The target is the SpoVG family protein from Melioribacter roseus.

Target sequence: MKILRMSKVQSGGKTVAFFDIQTDDGIVIKGFRLVNGANGLFLSAPNEKGKDGKFYETVILPKEMKKELEKKAVDEYNR

Starting nanobody, numbered sequentially along its chain: QVQLVESGGGLVQAGGSLRLSCAASGSTSSINRMGWYRQAPGKQRDFLAVIFDSGTTFYADSVKGRFTISRDNAKNTAYLQMNSLKVEDTAVYYCAASVDTGDEPDYWGQGTQVTVSS

In silico complex, binder last:
Amino acid sequence: MKILRMSKVQSGGKTVAFFDIQTDDGIVIKGFRLVNGANGLFLSAPNEKGKDGKFYETVILPKEMKKELEKKAVDEYNR
Amino acid sequence: QVQLVESGGGLVQAGGSLRLSCAASGSTSSINRMGWYRQAPGKQRDFLAVIFDSGTTFYADSVKGRFTISRDNAKNTAYLQMNSLKVEDTAVYYCAASVDTGDEPDYWGQGTQVTVSS
């Protein structure tokens, strides 16, 4: 799994970057974000707004993969 | 369960330096990341820095370049080196640990007071 492109955001919002990933088998998944929330930086997976007004992830990563992707994204952000 | 104990706080003059320690005990192998936070009287708790088990770090803009987070995996201890301290750095400093991803830490320490005098 690798990060294809990261776009850093300079507006005053909580989202600090957008990025896409490519899986080892070549699937491109778009719409990942790094968010600087109240307790620091975390990974946000792609999501959609449901009929109830709540947001639901459209891509669900296994826990260990999500931890590794978060670290990779923070590393890329720090370049 | 994980318990966190901060130490190293105290009184320091502006421009000075201080090193905080956060010792973790219990189920420490489950810790994904450790972080430092602070809360001044009447203010919200602020994020300062985080270090992942990989060694990757991230800093709040307010302390970037002045504060350095590190960890000693053998001792299950995270450190916060604070340089060029300012009066506005006066706060209770908290250590926190997370076992998973997401915004909110799973475990918090009791805090250590840092007072910076002019």
């Amino acid at each position: 799994m690798k990060i294809l492109r990261m776009s850093k955001v300079q507006s005053g919002g909580k989202t600090v970057a957008f990025f896409d990933i490519q899986t080892d088998d070549g699937i491109v998944i778009k719409g990942f974000r790094l968010v600087n929330g109240a307790n620091g930086l975390f990974l946000s997976a792609p999501n959609e707004k449901g009929k109830d007004g709540k947001f639901y992830e459209t891509v669900i990563l296994p826990k260990e993969m999500k931890k590794e992707l978060e670290k990779k994204a923070v590393d890329e952000y720090n370049r | 369960q994980v318990q966190l104990v901060e130490s190293g706080g105290g009184l320091v003059q502006a421009g000075g330096s201080l090193r905080l320690s956060c010792a973790a005990s219990g189920s420490t192998s489950s810790i994904n990341r450790m972080g430092w936070y602070r809360q001044a009287p009447g203010k919200q708790r602020d994020f300062l820095a985080v270090i992942f088990d990989s060694g990757t770090t991230f800093y709040a803009d307010s302390v970037k370049g002045r504060f350095t987070i590190s960890r000693d995996n053998a001792k299950n201890t995270a450190y916060l080196q604070m340089n060029s301290l300012k009066v506005e750095d006066t706060a209770v400093y908290y250590c926190a640990a997370s076992v998973d991803t997401g915004d909110e830490p799973d475990y918090w320490g009791q805090g250590t007071q840092v007072t910076v005098s002019s």

All structures and outcomes described here are computed predictions, plausible but untested by experiment.

The first variant swaps aspartate 100 to tryptophan and aspartate 103 to tryptophan, both in the binder's CDR3 loop. It is predicted to bind far worse than the starting design, which remains the incumbent, or best design so far. Asp100 forms a salt bridge with target Lys63, while Asp103 hydrogen-bonds to the backbone of target Asn39 and rests against Phe42. The variant has no reliable placement on the target. Two bulky rings probably fit poorly in place of these small acids, though their effects cannot be separated.

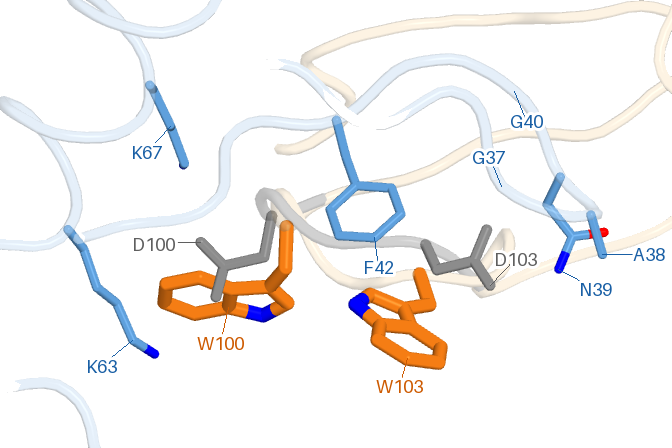
Aspartates 100 and 103 to tryptophan, overlaid on the earlier pose, with old side chains gray, new ones orange, and target residues including Asn39, Phe42 and Lys63 blue. The close-ups each come from a single predicted structure, whose polar contacts are dashed; only those that persist from model to model count as bonds in the text.

Swapping threonine 28 to isoleucine in CDR1 and valine 99 to leucine in CDR3 gives a variant predicted to bind better. Position 28 makes no lasting contact before or after, and position 99 keeps its backbone hydrogen bond to target Lys67. Binder Asp103 even loses its bond to the backbone of target Asn39, so the contacts do not explain the gain. Both swaps pass into the new incumbent.

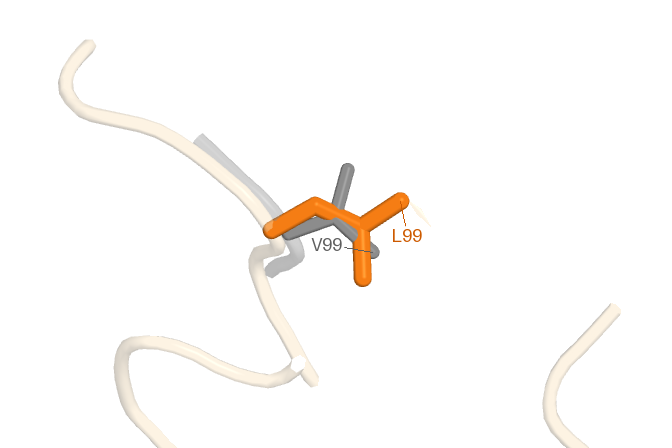
Valine 99 to leucine, with no target residue near enough to show.

With asparagine 32 to glutamate in CDR1 and serine 54 to aspartate in CDR2, predicted binding is far worse, and the incumbent stands. Asn32 lies against target Lys67, and Ser54 grazes target Lys71. Acids might seem suited to these lysines, yet the variant finds no dependable pose. Repulsion from nearby target Glu70 is one possible reason.

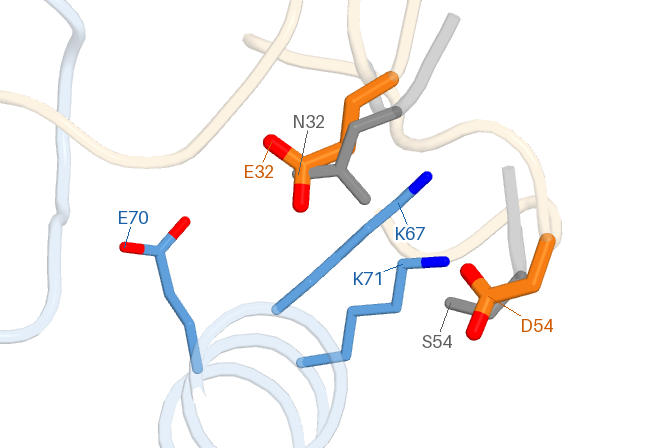
Asparagine 32 to glutamate and serine 54 to aspartate, beside target Lys67, Glu70 and Lys71.

The next variant combines aspartate 53 to valine in CDR2 with glycine 102 to tyrosine in CDR3. It is predicted to bind far worse and is dropped. In the incumbent, Asp53 pairs with the charge of target Lys71, while Gly102 only brushes target Phe42 and Glu70. Valine cannot form that salt bridge, and tyrosine adds bulk to a flexible point in the loop. Either could explain why the pose becomes uncertain.

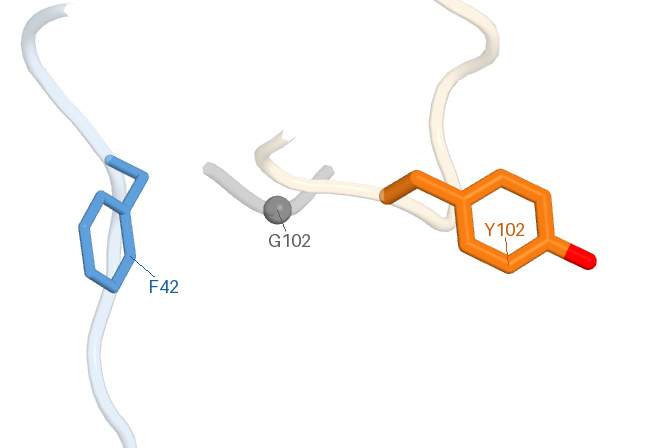
Glycine 102 to tyrosine, overlaid on the earlier pose near target Phe42.

Phenylalanine 58 to tyrosine in CDR2, together with the reversal of leucine 99 to valine, leaves predicted binding about the same. Phe58 sits against target Asn36, Leu41 and Tyr77. Tyrosine keeps the packing with the latter two and hydrogen-bonds to Asn36, while the backbone of binder position 99 still bonds to target Lys67. Either ring appears acceptable at 58, although the two swaps could offset each other. The incumbent keeps Phe58 and Leu99.

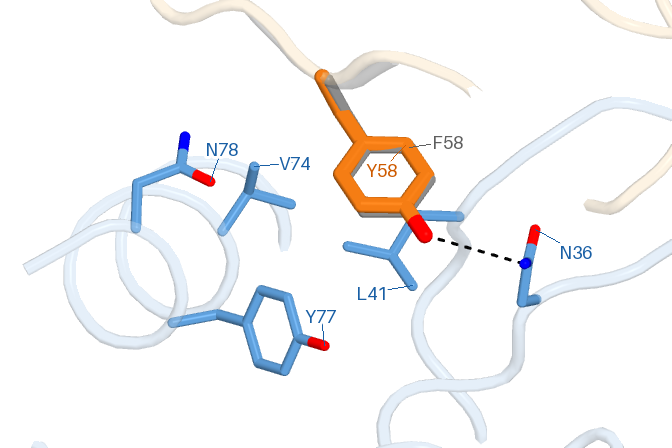
Phenylalanine 58 to tyrosine, among target residues including Asn36, Leu41 and Tyr77.

A variant carrying arginine 33 to tyrosine in CDR1 and aspartate 103 to tyrosine in CDR3 is predicted to bind far worse. The incumbent's Arg33 hydrogen-bonds to the backbone of target Leu41 and forms a salt bridge with target Glu70. Its Asp103 touches target Phe42 and bonds through its own backbone to target Asn39. No convincing complex emerges with the two tyrosines, perhaps because rigid rings are hard to accommodate here. Neither is kept.

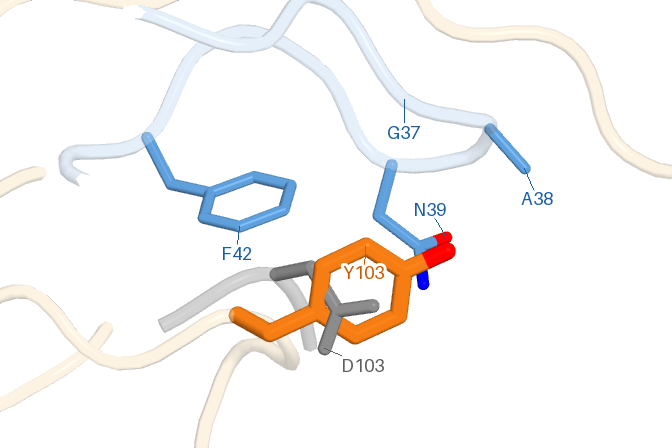
Aspartate 103 to tyrosine, overlaid on the earlier pose beside target Gly37, Ala38, Asn39 and Phe42.

Glycine 102 to arginine, alone in CDR3, makes predicted binding worse. Glycine lightly touches target Phe42 and Glu70, whereas arginine finds no stable partner. Binder Asp103 gains packing with target Asn39 and a hydrogen bond to its backbone, but binder Asp100 loses salt bridges with target Lys63 and Lys67. This pattern suggests that the added side chain shifts the loop unfavorably, and Gly102 stays.

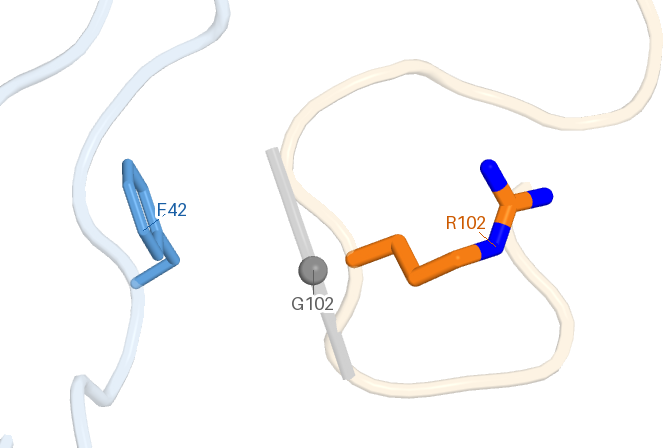
Glycine 102 to arginine, next to target Phe42.

Two CDR2 swaps, aspartate 53 to phenylalanine and phenylalanine 58 to histidine, yield a variant predicted to bind far worse. The first removes the acid that pairs with target Lys71. The second puts a smaller, more polar ring where Phe58 meets target Asn36, Leu41 and Tyr77. Either change could account for the lack of a well-defined pose, and the incumbent is unchanged.

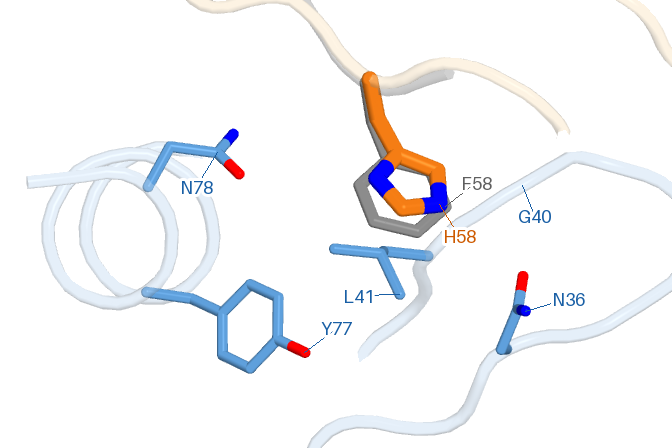
Phenylalanine 58 to histidine, with target residues including Asn36, Leu41 and Tyr77.

When threonine 101 to aspartate accompanies glycine 102 to isoleucine in CDR3, the nanobody is predicted to bind far worse. Thr101 nestles against target Lys66, Lys67 and Glu70, on a helix, but the variant cannot be placed with confidence. Aspartate may be repelled by that glutamate, and branched isoleucine may restrict a backbone that glycine leaves free. Both swaps are discarded.

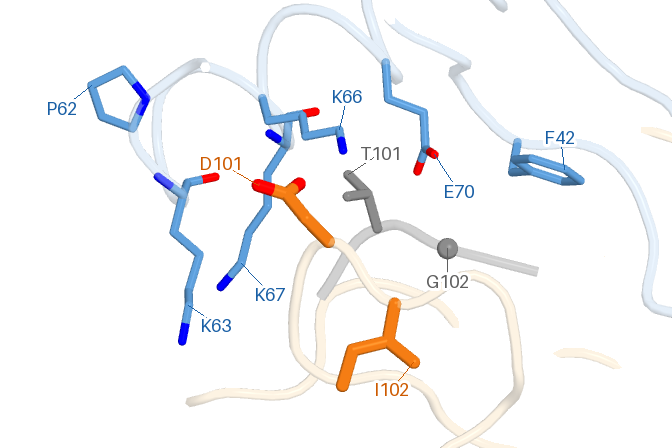
Threonine 101 to aspartate and glycine 102 to isoleucine, overlaid on the earlier pose near target Phe42, Lys66, Lys67 and Glu70.

The single swap of threonine 101 to glycine gives far worse predicted binding. Threonine's packing against target Lys66, Lys67 and Glu70 dwindles to glancing contact with the latter two, and binder Asp100 loses its salt bridge with target Lys67. The incumbent retains Thr101, whose short, branched side chain probably both fills space against the helix and steadies CDR3.

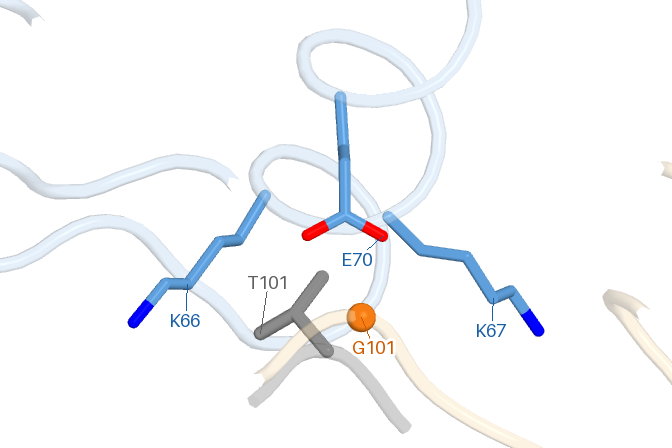
Threonine 101 to glycine, facing target Lys66, Lys67 and Glu70.

Changing phenylalanine 52 to threonine in CDR2 produces a variant predicted to bind far worse. The Phe52 ring lies across target Glu70, Lys71 and Val74, where the valine and the carbon stems of the charged residues offer a nonpolar surface. Threonine is probably too small and polar to cover this patch, and no reliable pose remains. Phe52 is kept.

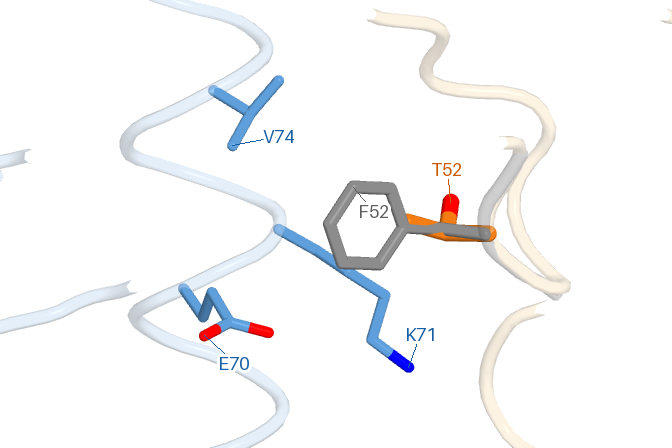
Phenylalanine 52 to threonine, overlaid on the earlier pose against target Glu70, Lys71 and Val74.

With aspartate 103 to leucine in CDR3, the variant is predicted to bind worse and is set aside. Leucine still leans on target Phe42, but the hydrogen bond from this position's backbone to target Asn39 disappears. Elsewhere, binder Asn32 gains a hydrogen bond to target Lys71, and binder Asp100 loses its salt bridge with target Lys67. Despite the aromatic neighbor, a small polar residue seems to support the loop's arrangement better than a hydrophobic one.

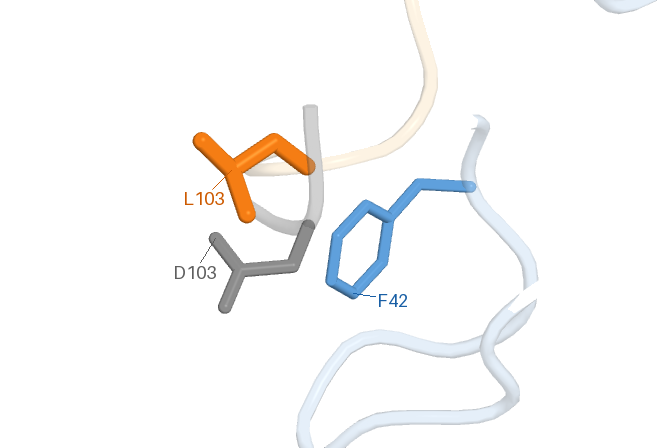
Aspartate 103 to leucine, alongside target Phe42.

With asparagine 32 to tyrosine in CDR1, the nanobody is predicted to bind better. Asparagine rests only on target Lys67, whereas tyrosine spans target Lys67, Glu70 and Lys71 and hydrogen-bonds to both Glu70 and the backbone of Lys67. The gain likely comes from combining a broad ring, which can lie along these long side chains, with a hydroxyl that can both donate and accept hydrogen bonds. This variant becomes the incumbent.

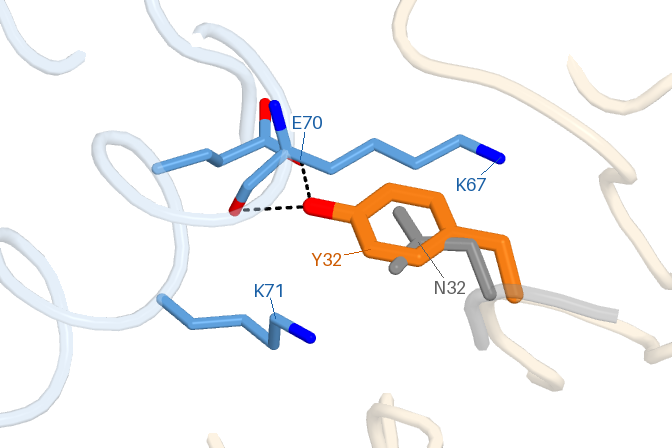
Asparagine 32 to tyrosine, beside target Lys67, Glu70 and Lys71.

Swapping tyrosine 32 to glutamine makes predicted binding far worse, so Tyr32 stays. Glutamine can form hydrogen bonds but has no ring to lay across target Lys67, Glu70 and Lys71, and the variant has no settled pose. Lost packing may contribute, though it does not explain why the similar, shorter asparagine supports a pose in earlier designs.

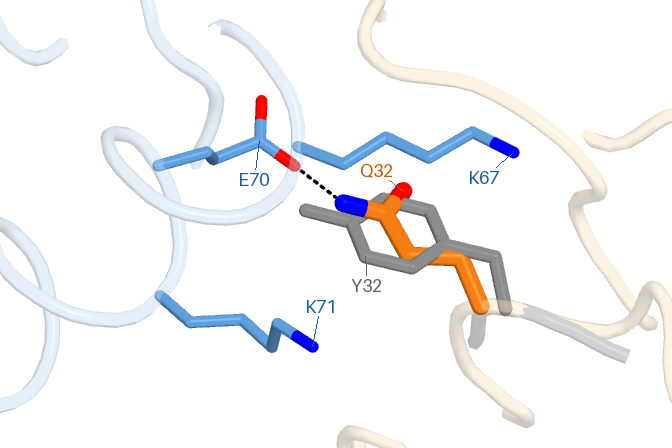
Tyrosine 32 to glutamine, with target Lys67, Glu70 and Lys71.

Serine 54 to proline in CDR2 is next paired with leucine 99 to methionine in CDR3. The variant is predicted to bind worse and is not carried forward. Position 54 loses only a faint contact with target Lys71, and Met99 preserves the backbone hydrogen bond to target Lys67. These contacts explain little, although proline's constraint on the CDR2 backbone could play a part.

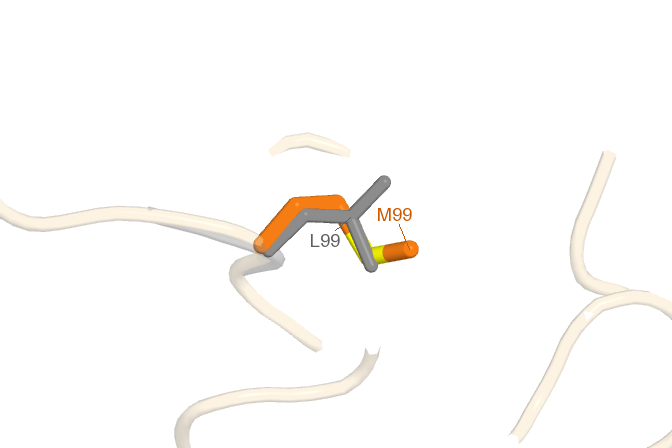
Leucine 99 to methionine, with no target residue within drawing range.

Combining tyrosine 32 to leucine in CDR1 with threonine 56 to lysine in CDR2 gives far worse predicted binding. Leucine lacks the ring and hydroxyl that tyrosine presents to target Lys67, Glu70 and Lys71. Thr56 fits against target Val74 and Asp75 and hydrogen-bonds to the latter. Lysine could in principle pair with that acid but may be too long for the space. The pose becomes unreliable, neither swap can be singled out, and the incumbent holds.

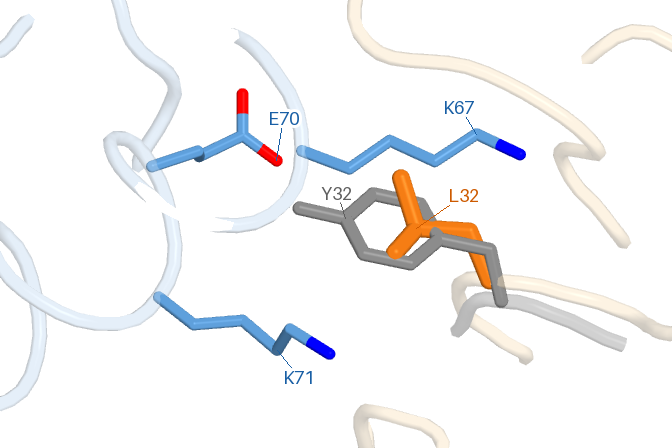
Tyrosine 32 to leucine, near target Lys67, Glu70 and Lys71.

A variant with phenylalanine 52 to leucine in CDR2 and proline 105 to threonine in CDR3 is predicted to bind far worse. In the incumbent, Phe52 covers target Glu70, Lys71 and Val74, and Pro105 touches target Asn39. The variant has no clear placement and is dropped. As with threonine at 52, loss of the broad ring may be responsible, but removing proline could also loosen CDR3.

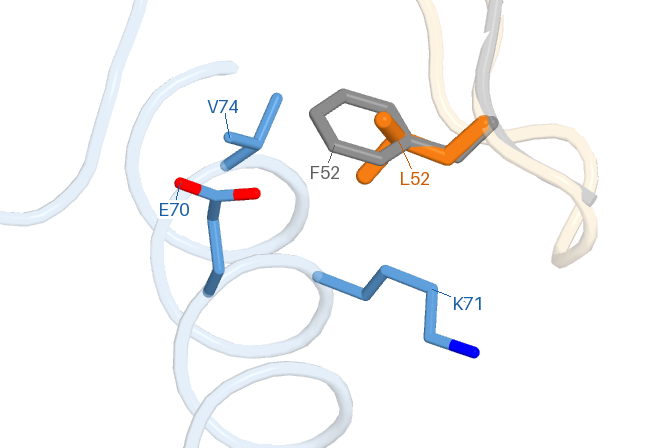
Phenylalanine 52 to leucine, overlaid on the earlier pose beside target Glu70, Lys71 and Val74.

After a swap of tyrosine 32 to lysine, the nanobody is predicted to bind far worse. Tyrosine's packing and hydrogen bonds along the helix give way to an uncertain pose. Lysine might pair with target Glu70, but it lacks a ring and brings positive charge close to target Lys67 and Lys71, which probably outweighs that attraction. The incumbent keeps Tyr32.

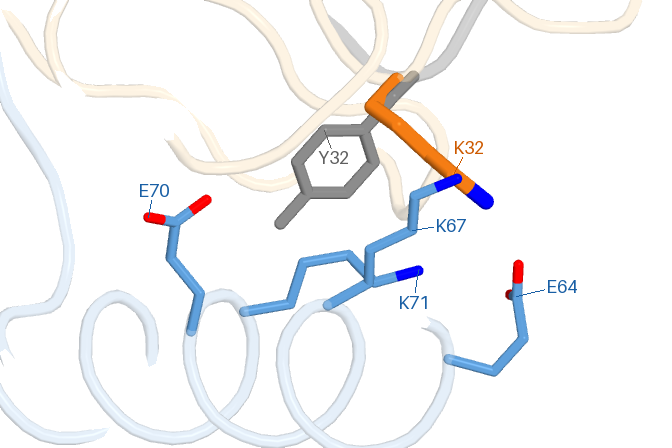
Tyrosine 32 to lysine, overlaid on the earlier pose with target Glu64, Lys67, Glu70 and Lys71.

Arginine 33 to serine in CDR1, together with aspartate 100 to glutamate in CDR3, gives a variant predicted to bind better, and it becomes the incumbent. Ser33 makes no lasting contact, giving up arginine's hydrogen bond to the backbone of target Leu41 and its salt bridge with target Glu70. Glu100 only skims target Lys63 and Lys67, whereas aspartate presses against both and forms a salt bridge with Lys63. Binder Glu104 replaces Pro105 against target Asn39. These changes, mostly losses, do not explain the improvement. A smaller residue at 33 may let the loops settle more easily, but neither swap is tested alone.

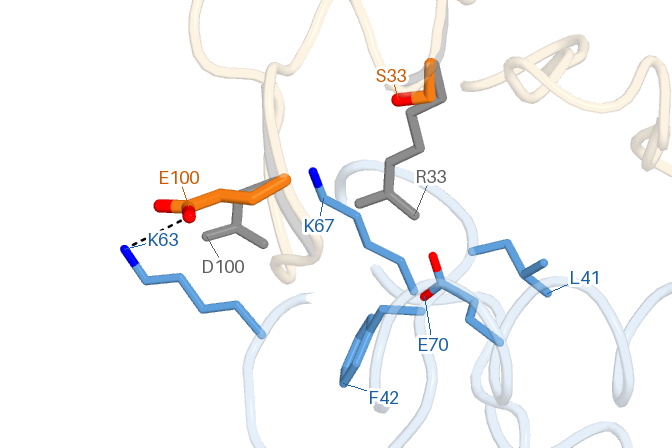
Arginine 33 to serine and aspartate 100 to glutamate, with target Leu41, Phe42, Lys63, Lys67 and Glu70.

This incumbent is the best design overall and is predicted to bind far better than the start. It carries threonine 28 to isoleucine, asparagine 32 to tyrosine, arginine 33 to serine, valine 99 to leucine and aspartate 100 to glutamate, and its interface is modelled with confidence.

Final sequence: QVQLVESGGGLVQAGGSLRLSCAASGSISSIYSMGWYRQAPGKQRDFLAVIFDSGTTFYADSVKGRFTISRDNAKNTAYLQMNSLKVEDTAVYYCAASLETGDEPDYWGQGTQVTVSS

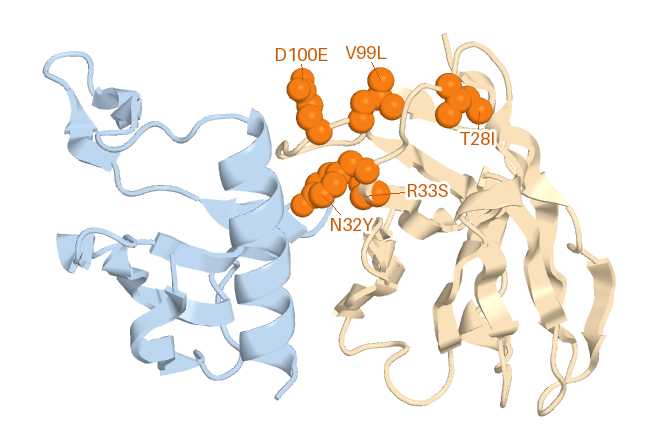
The whole final complex, with the target pale blue, the binder pale orange and side chains that differ from the start as orange spheres.

The predictions favor a binder that lays aromatic rings along the target's helical surface from Lys67 to Val74. Single swaps give the clearest support to binder Tyr32, which combines packing with hydrogen bonds, to Phe52 over target Glu70, Lys71 and Val74, and to compact Thr101 against target Lys66 and Lys67. They also favor glycine at binder position 102 and aspartate at 103, beside target Phe42.

Evidence from paired swaps is less direct, but points to an acid at binder position 53 for target Lys71, threonine at 56 for target Val74 and Asp75, and phenylalanine or tyrosine at 58 for target Leu41 and Tyr77. The backbones of binder Thr57 and Leu99 bond to target Asn78 and Lys67, respectively. Framework residues Tyr37 and Phe47, with CDR3 Glu104, hold the target loop at Asn39 and Gly40, though alternatives there are untested.

The predictions disfavor removing the rings at binder positions 32 and 52, stripping the side chain from 101, and adding bulk at 102 or 103. Salt bridges alone are a poor guide, since the design predicted to bind best does without those from binder positions 33 and 100.